Fitting a nanobody to a ribonuclease P protein

A surface that mixes charged side chains, aromatic rings and exposed backbone poses an awkward chemical problem: a binder has to cover the greasy parts while compensating the polar groups for the water they lose. The target here, the ribonuclease P protein component from the Patescibacteria group, presented such a surface across its helices and strands.

Target sequence: MFAQKNRLTKDKEFENVFKNGRSSYDKIIGLKITKNGLDYSRFGVLVSNKISKKAVARNKIKRRVRAVIEKIGLDLKPGYDCVAITLAPILERTYQDMEKSLVKHFKKLKTLKQ

Starting nanobody: QVQLQESGGGLVQPGGSLRLSCAASGFDIDDAILSWVRQAPGEGREWVSYILPAYGKIYYADSVKGRFTIARDNVKNTLYLLMDSLKSDDTAVYYCAREDQSGITVIRTFRGFVWGQGTQVTVSS

Backbone model:
């Protein structure tokens, strides 16, 4: 479960991830991460108007991606700022597709415990 | 196949302006994070600007803020860098770059990117 402290909210925080981070992409989600120097991790999710003009659809995607990250979060190393970047094909994907994608990305970026 | 081709470089006097172009093929520029990177003679590469066109986020290096503007033309599938108030320190080869979305990228070390061939910008005193 993610409290307010586990959310990226400031433009400067996102900017740091984009300037200094490592990333892994597939067709539906890109994941960017960087070390943050804290004893906990923070997360952001970007869903663009270009993916859907409907706010309801964008909020549904954002909610699903955040829920997947919260589920994975128990297995994550602390001290990372992470941004999930959604890509257009995600509109046609299930929660399980999103989970598989994000687990693979966190694993590739060596952010999972054990 | 993903390809990037830069153009628009040249010789300008200090205070002058140039517009660089990056023609993209094999992908839609709205679906990718695109960057301008430069390399001065005898120096390492330096990030100039990033754009997330689908998300509207634009980032500039501190050294170019207020002087350079990144822009796009979706019809021509082309990224631009509008450079104003050029200084001798801006002399470099300018590259357009895209993250290789089939692998891992590392921004600080320039690993995992698809690059264009570059275009020379020379600001002569």
């Amino acid at each position: 479960m993610f409290a307010q402290k586990n959310r990226l909210t400031k433009d400067k925080e996102f900017e740091n991830v984009f300037k200094n981070g490592r990333s892994s992409y597939d067709k539906i989600i890109g994941l960017k991460i960087t070390k943050n120097g804290l004893d906990y991790s923070r997360f952001g999710v970007l869903v663009s108007n270009k993916i859907s003009k409907k706010a309801v659809a964008r909020n549904k995607i954002k909610r699903r991606v955040r829920a997947v990250i919260e589920k994975i979060g128990l297995d994550l190393k602390p001290g990372y700022d992470c941004v999930a970047i959604t890509l257009a094909p995600i509109l046609e994907r299930t929660y399980q597709d999103m989970e598989k994608s994000l687990v693979k990305h966190f694993k590739k970026l060596k952010t999972l415990k054990q | 196949q993903v390809q990037l081709q830069e153009s628009g470089g040249g010789l300008v006097q200090p205070g002058g302006s140039l517009r660089l172009s990056c023609a993209a093929s094999g992908f839609d520029i709205d679906d990718a994070i695109l960057s301008w990177v430069r390399q001065a003679p005898g120096e390492g590469r330096e990030w100039v600007s990033y754009i997330l066109p689908a998300y509207g986020k634009i980032y500039y290096a501190d050294s170019v803020k207020g002087r350079f503007t990144i822009a796009r033309d979706n019809v021509k599938n082309t990224l631009y860098l509008l450079m104003d108030s050029l200084k001798s320190d801006d002399t470099a080869v300018y590259y357009c770059a895209r993250e290789d979305q089939s692998g891992i990228t590392v921004i600080r070390t320039f690993r995992g990117f698809v690059w264009g061939q570059g275009t020379q910008v020379t600001v002569s005193s």

All structures were computed, and the effects on binding are predictions that have not been checked by experiment. Each mutant was compared with its parent, the best design up to that point. Numbering is sequential along each chain and follows no antibody scheme.

1. Mutating valine 106 to aspartate, in the nanobody's CDR3 loop, was expected to help greatly. Both side chains lay against target Arg22, but aspartate brought a negative charge to that positive neighbor, a plausible advantage even though no salt bridge appeared. Elsewhere, binder Ala54 gained backbone hydrogen bonding to target Asn49, while some packing on target Lys50 and Leu109 was lost. This mutant became the parent.

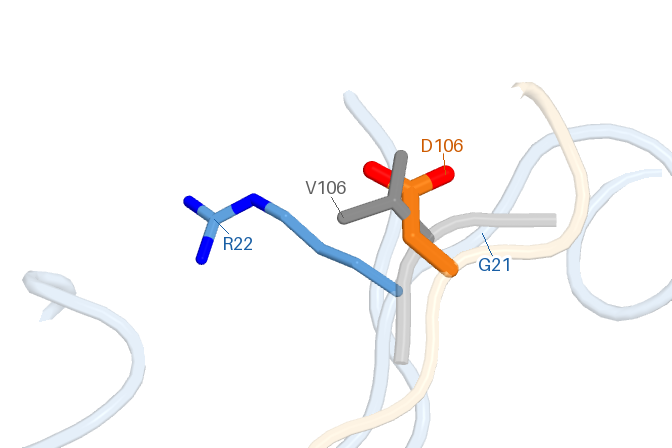
Valine 106 to aspartate, with the old side chain in gray, the new one in orange, and target Gly21 and Arg22 in blue. In every panel, a dashed line is a polar contact in that particular model; only those that persist from model to model count as bonds in the text.

2. In CDR1, aspartate 30 to asparagine was expected to make little difference. The aspartate only grazed target Lys50, and the neutral amide found no lasting partner, so the charge was probably contributing little. The parent was kept.

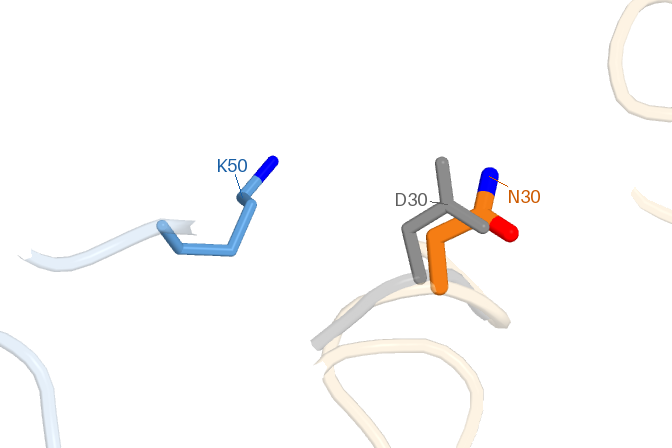
Aspartate 30 to asparagine, with target Lys50.

3. Isoleucine 33 to arginine in CDR1, together with serine 102 to isoleucine in CDR3, was expected to hurt badly. Both original residues had brushed target Tyr25, and binder Ile33 also reached target Ile85. The mutant could not be placed reliably on the target and was dropped. Added bulk or charge may have been responsible, but neither mutation could be singled out.

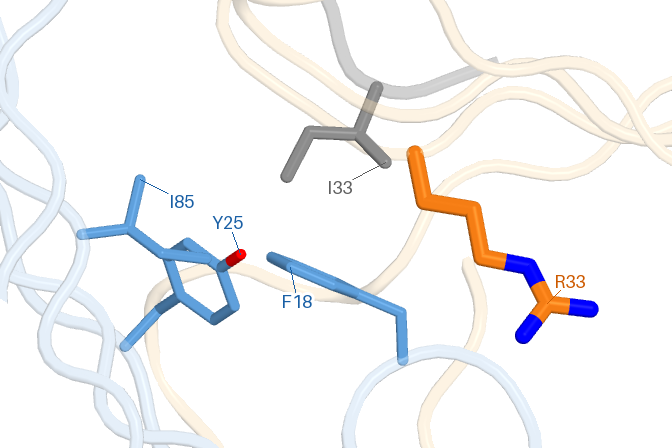
Isoleucine 33 to arginine, with target Phe18, Tyr25 and Ile85.

4. The CDR3 pair of glycine 103 to valine and isoleucine 107 to threonine was expected to help. Position 103 gave up a backbone hydrogen bond with target Tyr25 for a glancing contact with Ser23. Binder Thr107 kept the backbone pairing with target Gly21 and added hydrogen bonds to the target's Lys32 and the backbone of Phe18 and Gly21. Those bonds may have contributed, or valine may have stiffened the loop. Both mutations were carried forward.

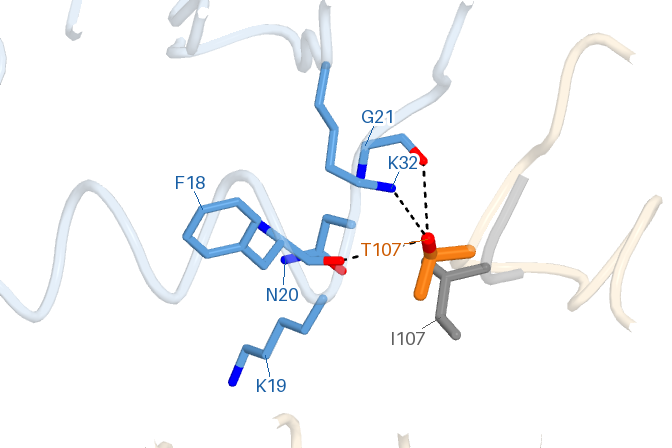
Isoleucine 107 to threonine, with target Phe18, Lys19, Gly21 and Lys32.

5. No real change was expected from isoleucine 104 to leucine in CDR3. Leucine still rested against target Lys108 and also reached Ser24. The two equally sized hydrophobic side chains seemed interchangeable, and isoleucine stayed.

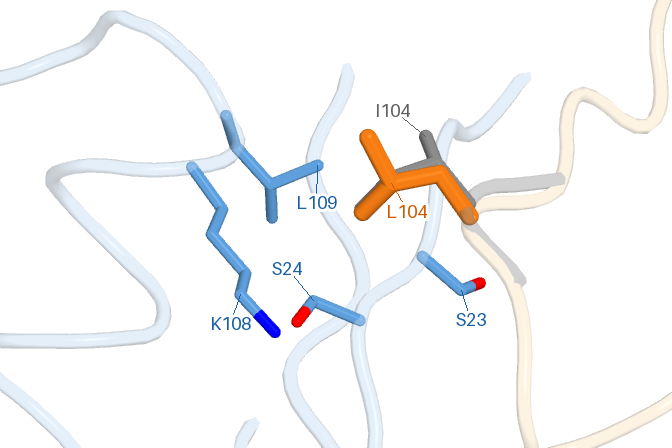
Isoleucine 104 to leucine, with target Ser24, Lys108 and Leu109.

6. Changing threonine 105 to isoleucine in CDR3 was expected to help. The backbone hydrogen bond with target Ser23 survived, while the side chain traded its hydrogen bond to that serine for packing against both Ser23 and Tyr25. Binder Glu99 also switched its hydrogen bond from target Ser23 to Tyr25. Covering the aromatic ring with hydrocarbon was plausibly worth more than the lost polar contact. This mutant became the parent.

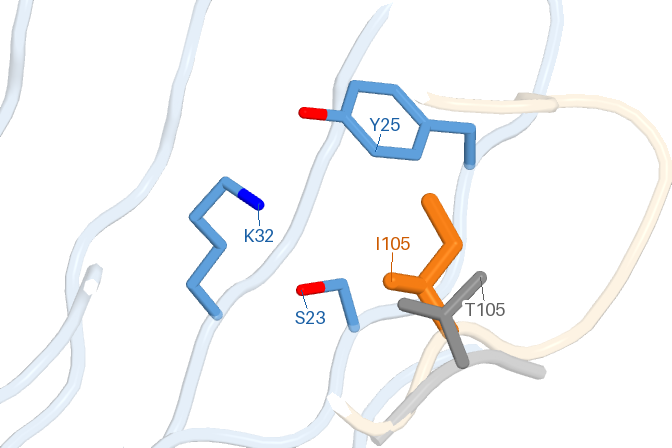
Threonine 105 to isoleucine, with target Ser23, Tyr25 and Lys32.

7. Tyrosine 59 to phenylalanine, in CDR2, was expected to be neutral. The ring stayed against target Glu15 and Phe18 and added contact with Phe14, suggesting that the hydroxyl was dispensable. The mutation was not retained.

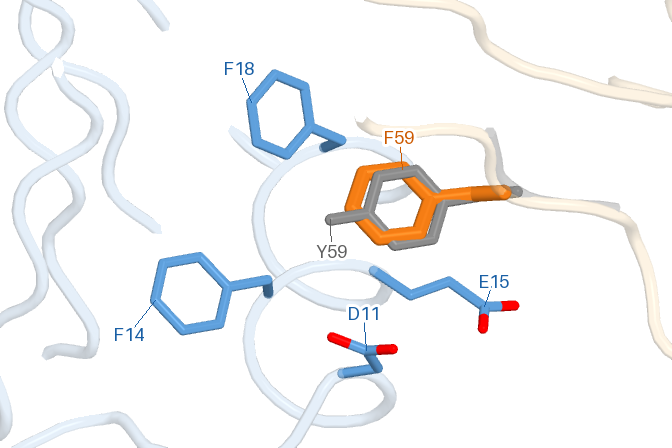
Tyrosine 59 to phenylalanine, with target Phe14, Glu15 and Phe18.

8. Mutating glutamate 99 to phenylalanine in CDR3 was expected to hurt severely. Glutamate had formed a salt bridge with target Lys32 and a hydrogen bond to Tyr25, neither of which a phenyl ring can supply. That loss was a likely cause, although the mutant gave no trustworthy complex to inspect. Glutamate stayed.

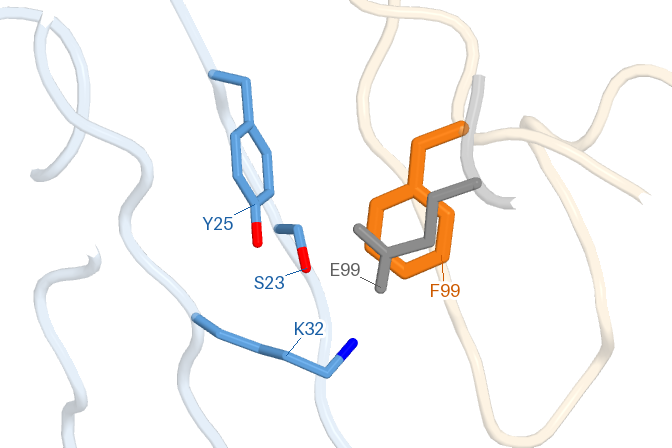
Glutamate 99 to phenylalanine, with target Ser23, Tyr25 and Lys32.

9. With aspartate 30 to tyrosine in CDR1, predicted binding stayed about level. The ring turned a faint contact with target Lys50 into fuller packing, and binder Asp31 settled against the same lysine. The extra contact apparently added little, so the parent stood.

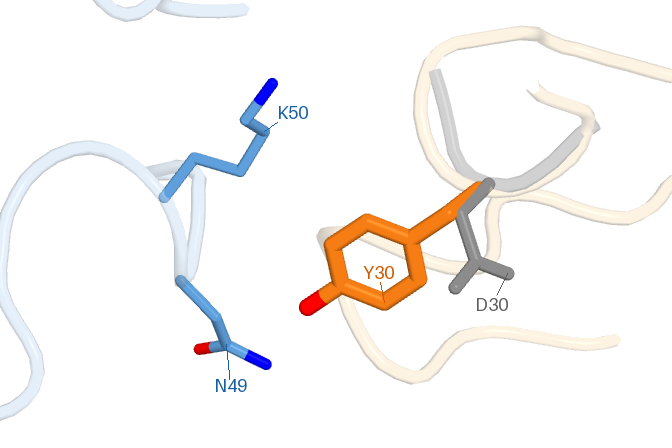
Aspartate 30 to tyrosine, with target Asn49 and Lys50.

10. Tyrosine 55 to leucine in CDR2 was expected neither to help nor to hurt. Leucine kept contact with target Leu46, Ser48 and Ile85 but lost Val47 and the hydrogen bond to the Thr86 backbone. Hydrophobic coverage may have been enough, or new contacts, including a hydrogen bond from binder Tyr50 to target Lys32, may have compensated. Tyrosine was kept.

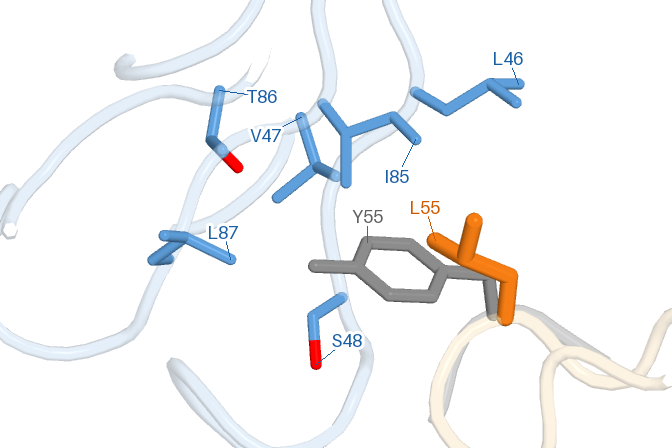
Tyrosine 55 to leucine, with target Leu46, Val47, Ser48, Ile85 and Thr86.

11. In CDR3, isoleucine 105 to aspartate was expected to hurt greatly. Aspartate preserved the backbone pairing with target Ser23, added hydrogen bonds to it and formed a salt bridge with Lys32, but the packing on Tyr25 disappeared. Stripping water from a carboxylate, especially near the binder's own Glu99, probably cost more than the new bonds returned. The mutant was set aside.

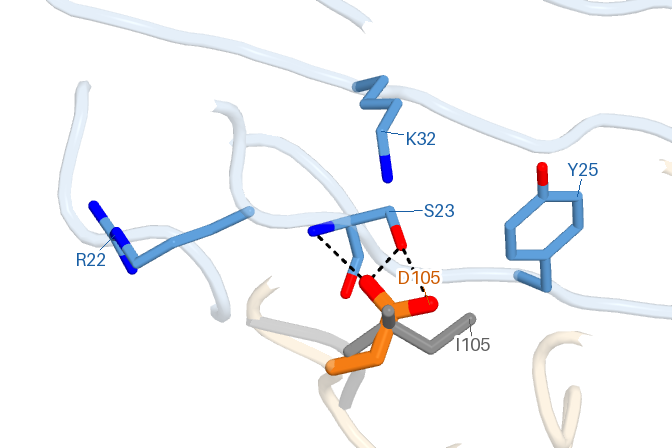
Isoleucine 105 to aspartate, with target Ser23, Tyr25 and Lys32.

12. Little effect was expected from threonine 107 to methionine in CDR3. Methionine lost the hydrogen bond to the backbone of target Phe18 but lay along Phe18, Lys19 and Asn20, and the backbone pairing with Gly21 held. A hydroxyl therefore did not seem essential here. The parent was unchanged.

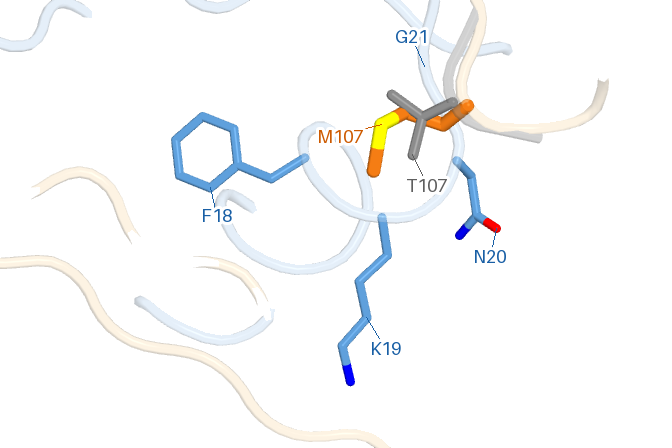
Threonine 107 to methionine, with target Phe18, Lys19, Asn20 and Gly21.

13. Glutamate 99 to tyrosine in CDR3 was expected to hurt substantially. Tyrosine leaned on target Tyr25 and hydrogen bonded to Lys32, but a neutral hydroxyl was apparently a poor substitute for the salt bridge. Binder Ile104 also lost contact with target Ser24 and Leu109. The mutation was dropped.

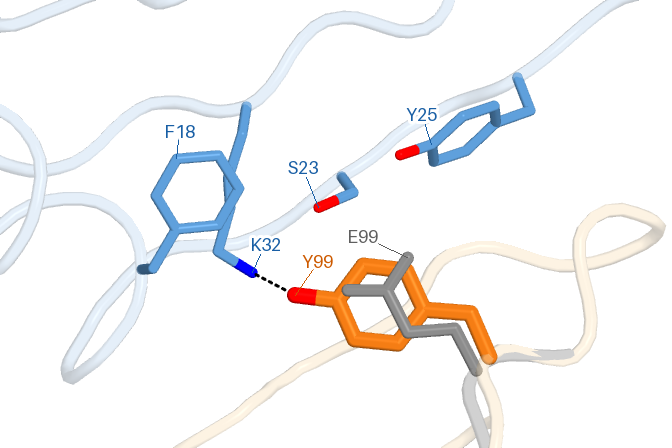
Glutamate 99 to tyrosine, with target Phe18, Tyr25 and Lys32.

14. Combining alanine 32 to serine in CDR1 with threonine 107 to serine in CDR3 left expected binding much the same. Binder position 32 had no persistent target contact in either form. Ser107 reproduced threonine's hydrogen bonds to the target backbone at Phe18 and Gly21, suggesting little need for the methyl group. Neither mutation was kept.

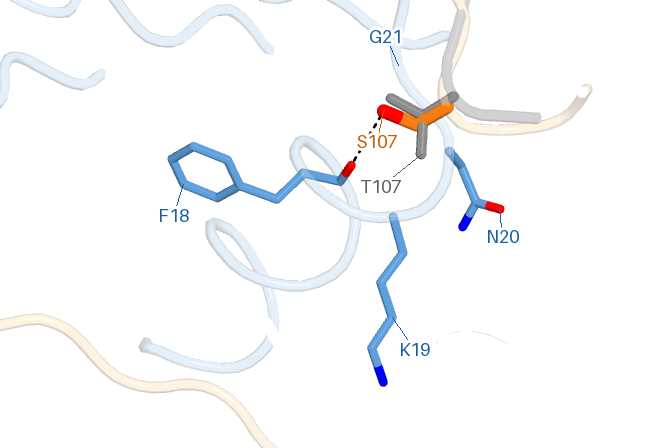
Threonine 107 to serine, with target Phe18, Lys19, Asn20 and Gly21.

15. Arginine 108 to tyrosine in CDR3 was expected to have no appreciable effect. Either side chain rested against target Asn20, a contact that seemed not to need a positive charge. Arginine remained.

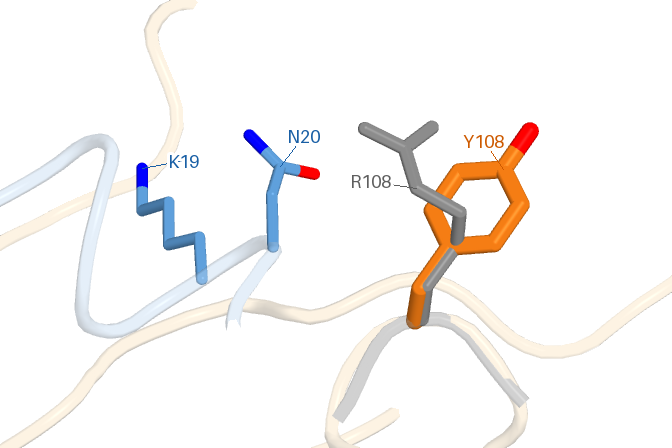
Arginine 108 to tyrosine, with target Lys19 and Asn20.

16. For alanine 54 to threonine in CDR2, the prediction was essentially unchanged. Threonine kept the backbone bond with target Asn49 and the contact with Lys50, and added a hydrogen bond to Ser48. Meanwhile, binder Thr107 lost its bond to target Phe18, so gains and losses may have balanced. The parent stood.

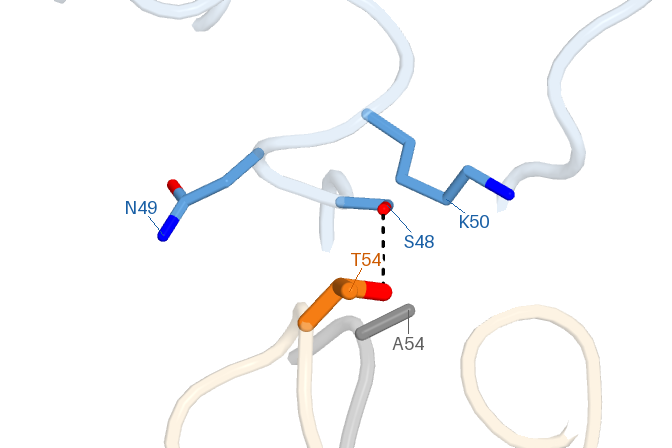
Alanine 54 to threonine, with target Ser48, Asn49 and Lys50.

17. Together, glutamine 101 to methionine and isoleucine 105 to serine in CDR3 were expected to hurt. Methionine lay against target Tyr25 as glutamine had. Serine hydrogen bonded to target Ser23 but no longer covered Tyr25, and binder Glu99 shifted its hydrogen bond back to Ser23. This resembled a reversal of mutant 6, pointing toward position 105 without excluding an effect of methionine. Both mutations were discarded.

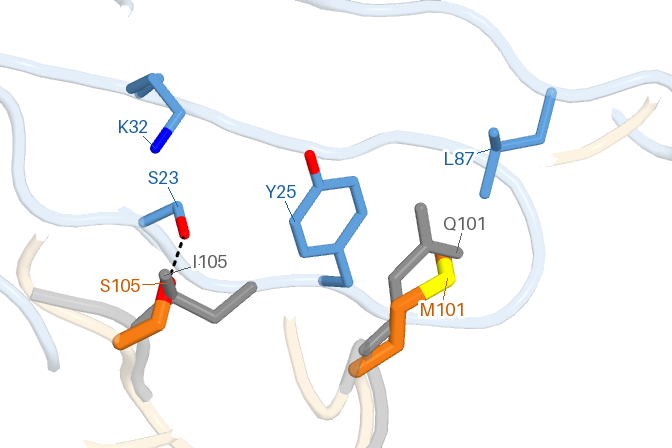
Isoleucine 105 to serine and glutamine 101 to methionine, with target Ser23, Tyr25, Lys32 and Leu87.

18. Changing glutamate 99 to threonine in CDR3 was expected to hurt badly. No dependable bound arrangement emerged, and the mutant was dropped. With a small polar residue failing as the aromatics had, bulk alone seemed a weaker explanation than loss of the charged link to target Lys32.

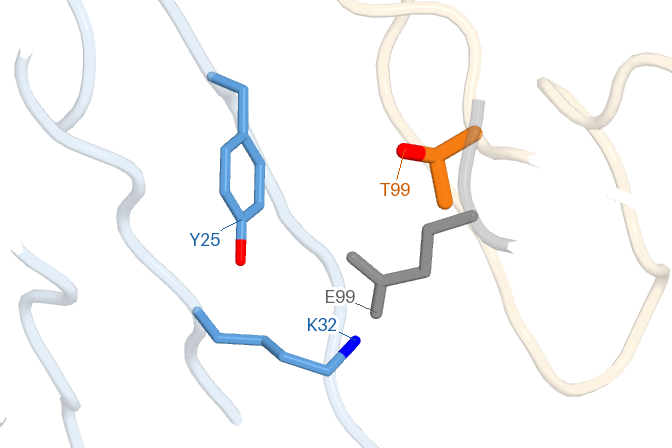
Glutamate 99 to threonine, with target Tyr25 and Lys32.

19. Alanine 54 to glycine in CDR2, paired with isoleucine 105 to valine in CDR3, was expected to hurt greatly. Glycine lost the backbone bond with target Asn49, and neighboring binder Tyr55 came away from target Leu46, Val47 and Ser48. Valine kept the backbone bond with target Ser23 but lost the packing on Ser23 and Tyr25. A looser CDR2, a shorter side chain at 105, or both could have been responsible. The parent was kept.

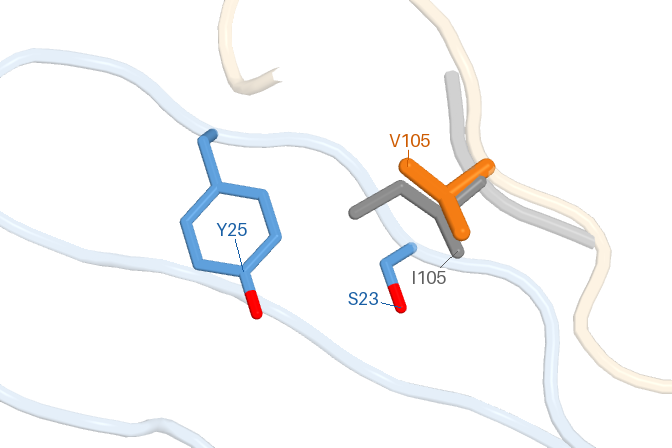
Isoleucine 105 to valine, with target Ser23 and Tyr25.

The best design overall was mutant 6, carrying glycine 103 to valine, threonine 105 to isoleucine, valine 106 to aspartate and isoleucine 107 to threonine. Its interface was modeled with confidence, and it was expected to bind far better than the starting nanobody.

Final sequence: QVQLQESGGGLVQPGGSLRLSCAASGFDIDDAILSWVRQAPGEGREWVSYILPAYGKIYYADSVKGRFTIARDNVKNTLYLLMDSLKSDDTAVYYCAREDQSVIIDTRTFRGFVWGQGTQVTVSS

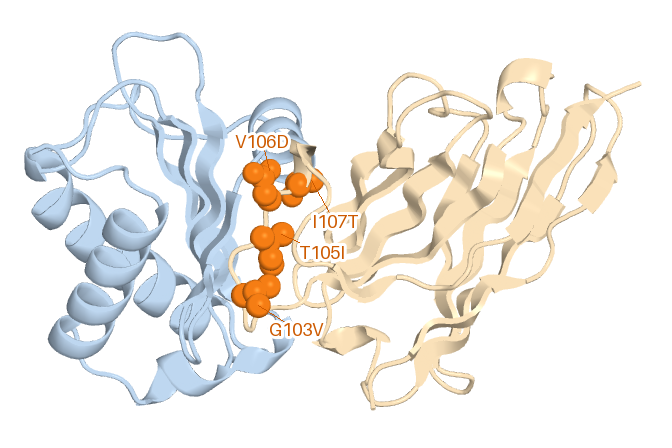
The whole final complex, with the target in pale blue, the binder in pale orange and the side chains that differ from the start as orange spheres.

Against this target, the predictions favored a CDR3 whose backbone paired with target Gly21 and Ser23 and whose side chains matched their immediate neighbors: glutamate at 99 for target Lys32 and Tyr25, isoleucine at 105 to cover Tyr25, and aspartate at 106 beside Arg22. Binder Val103 and Thr107 were favored as a pair, though position 107 also accepted methionine or serine with its backbone bond intact.

In CDR2, the favored designs had alanine or threonine at 54, bonded through the backbone to target Asn49, a sizable hydrophobic residue at 55 against target Leu46 and Ile85, and an aromatic ring at 59 against target Phe18. Binder positions 30, 104 and 108 tolerated the alternatives tried.

The predictions argued against replacing Glu99 or putting a small polar or acidic residue at 105. They also disfavored arginine at 33 combined with isoleucine at 102, and glycine at 54 combined with valine at 105. Extra hydrogen bonds and salt bridges were no guarantee of better predicted binding, particularly when they replaced the packing of binder Ile105 on target Tyr25.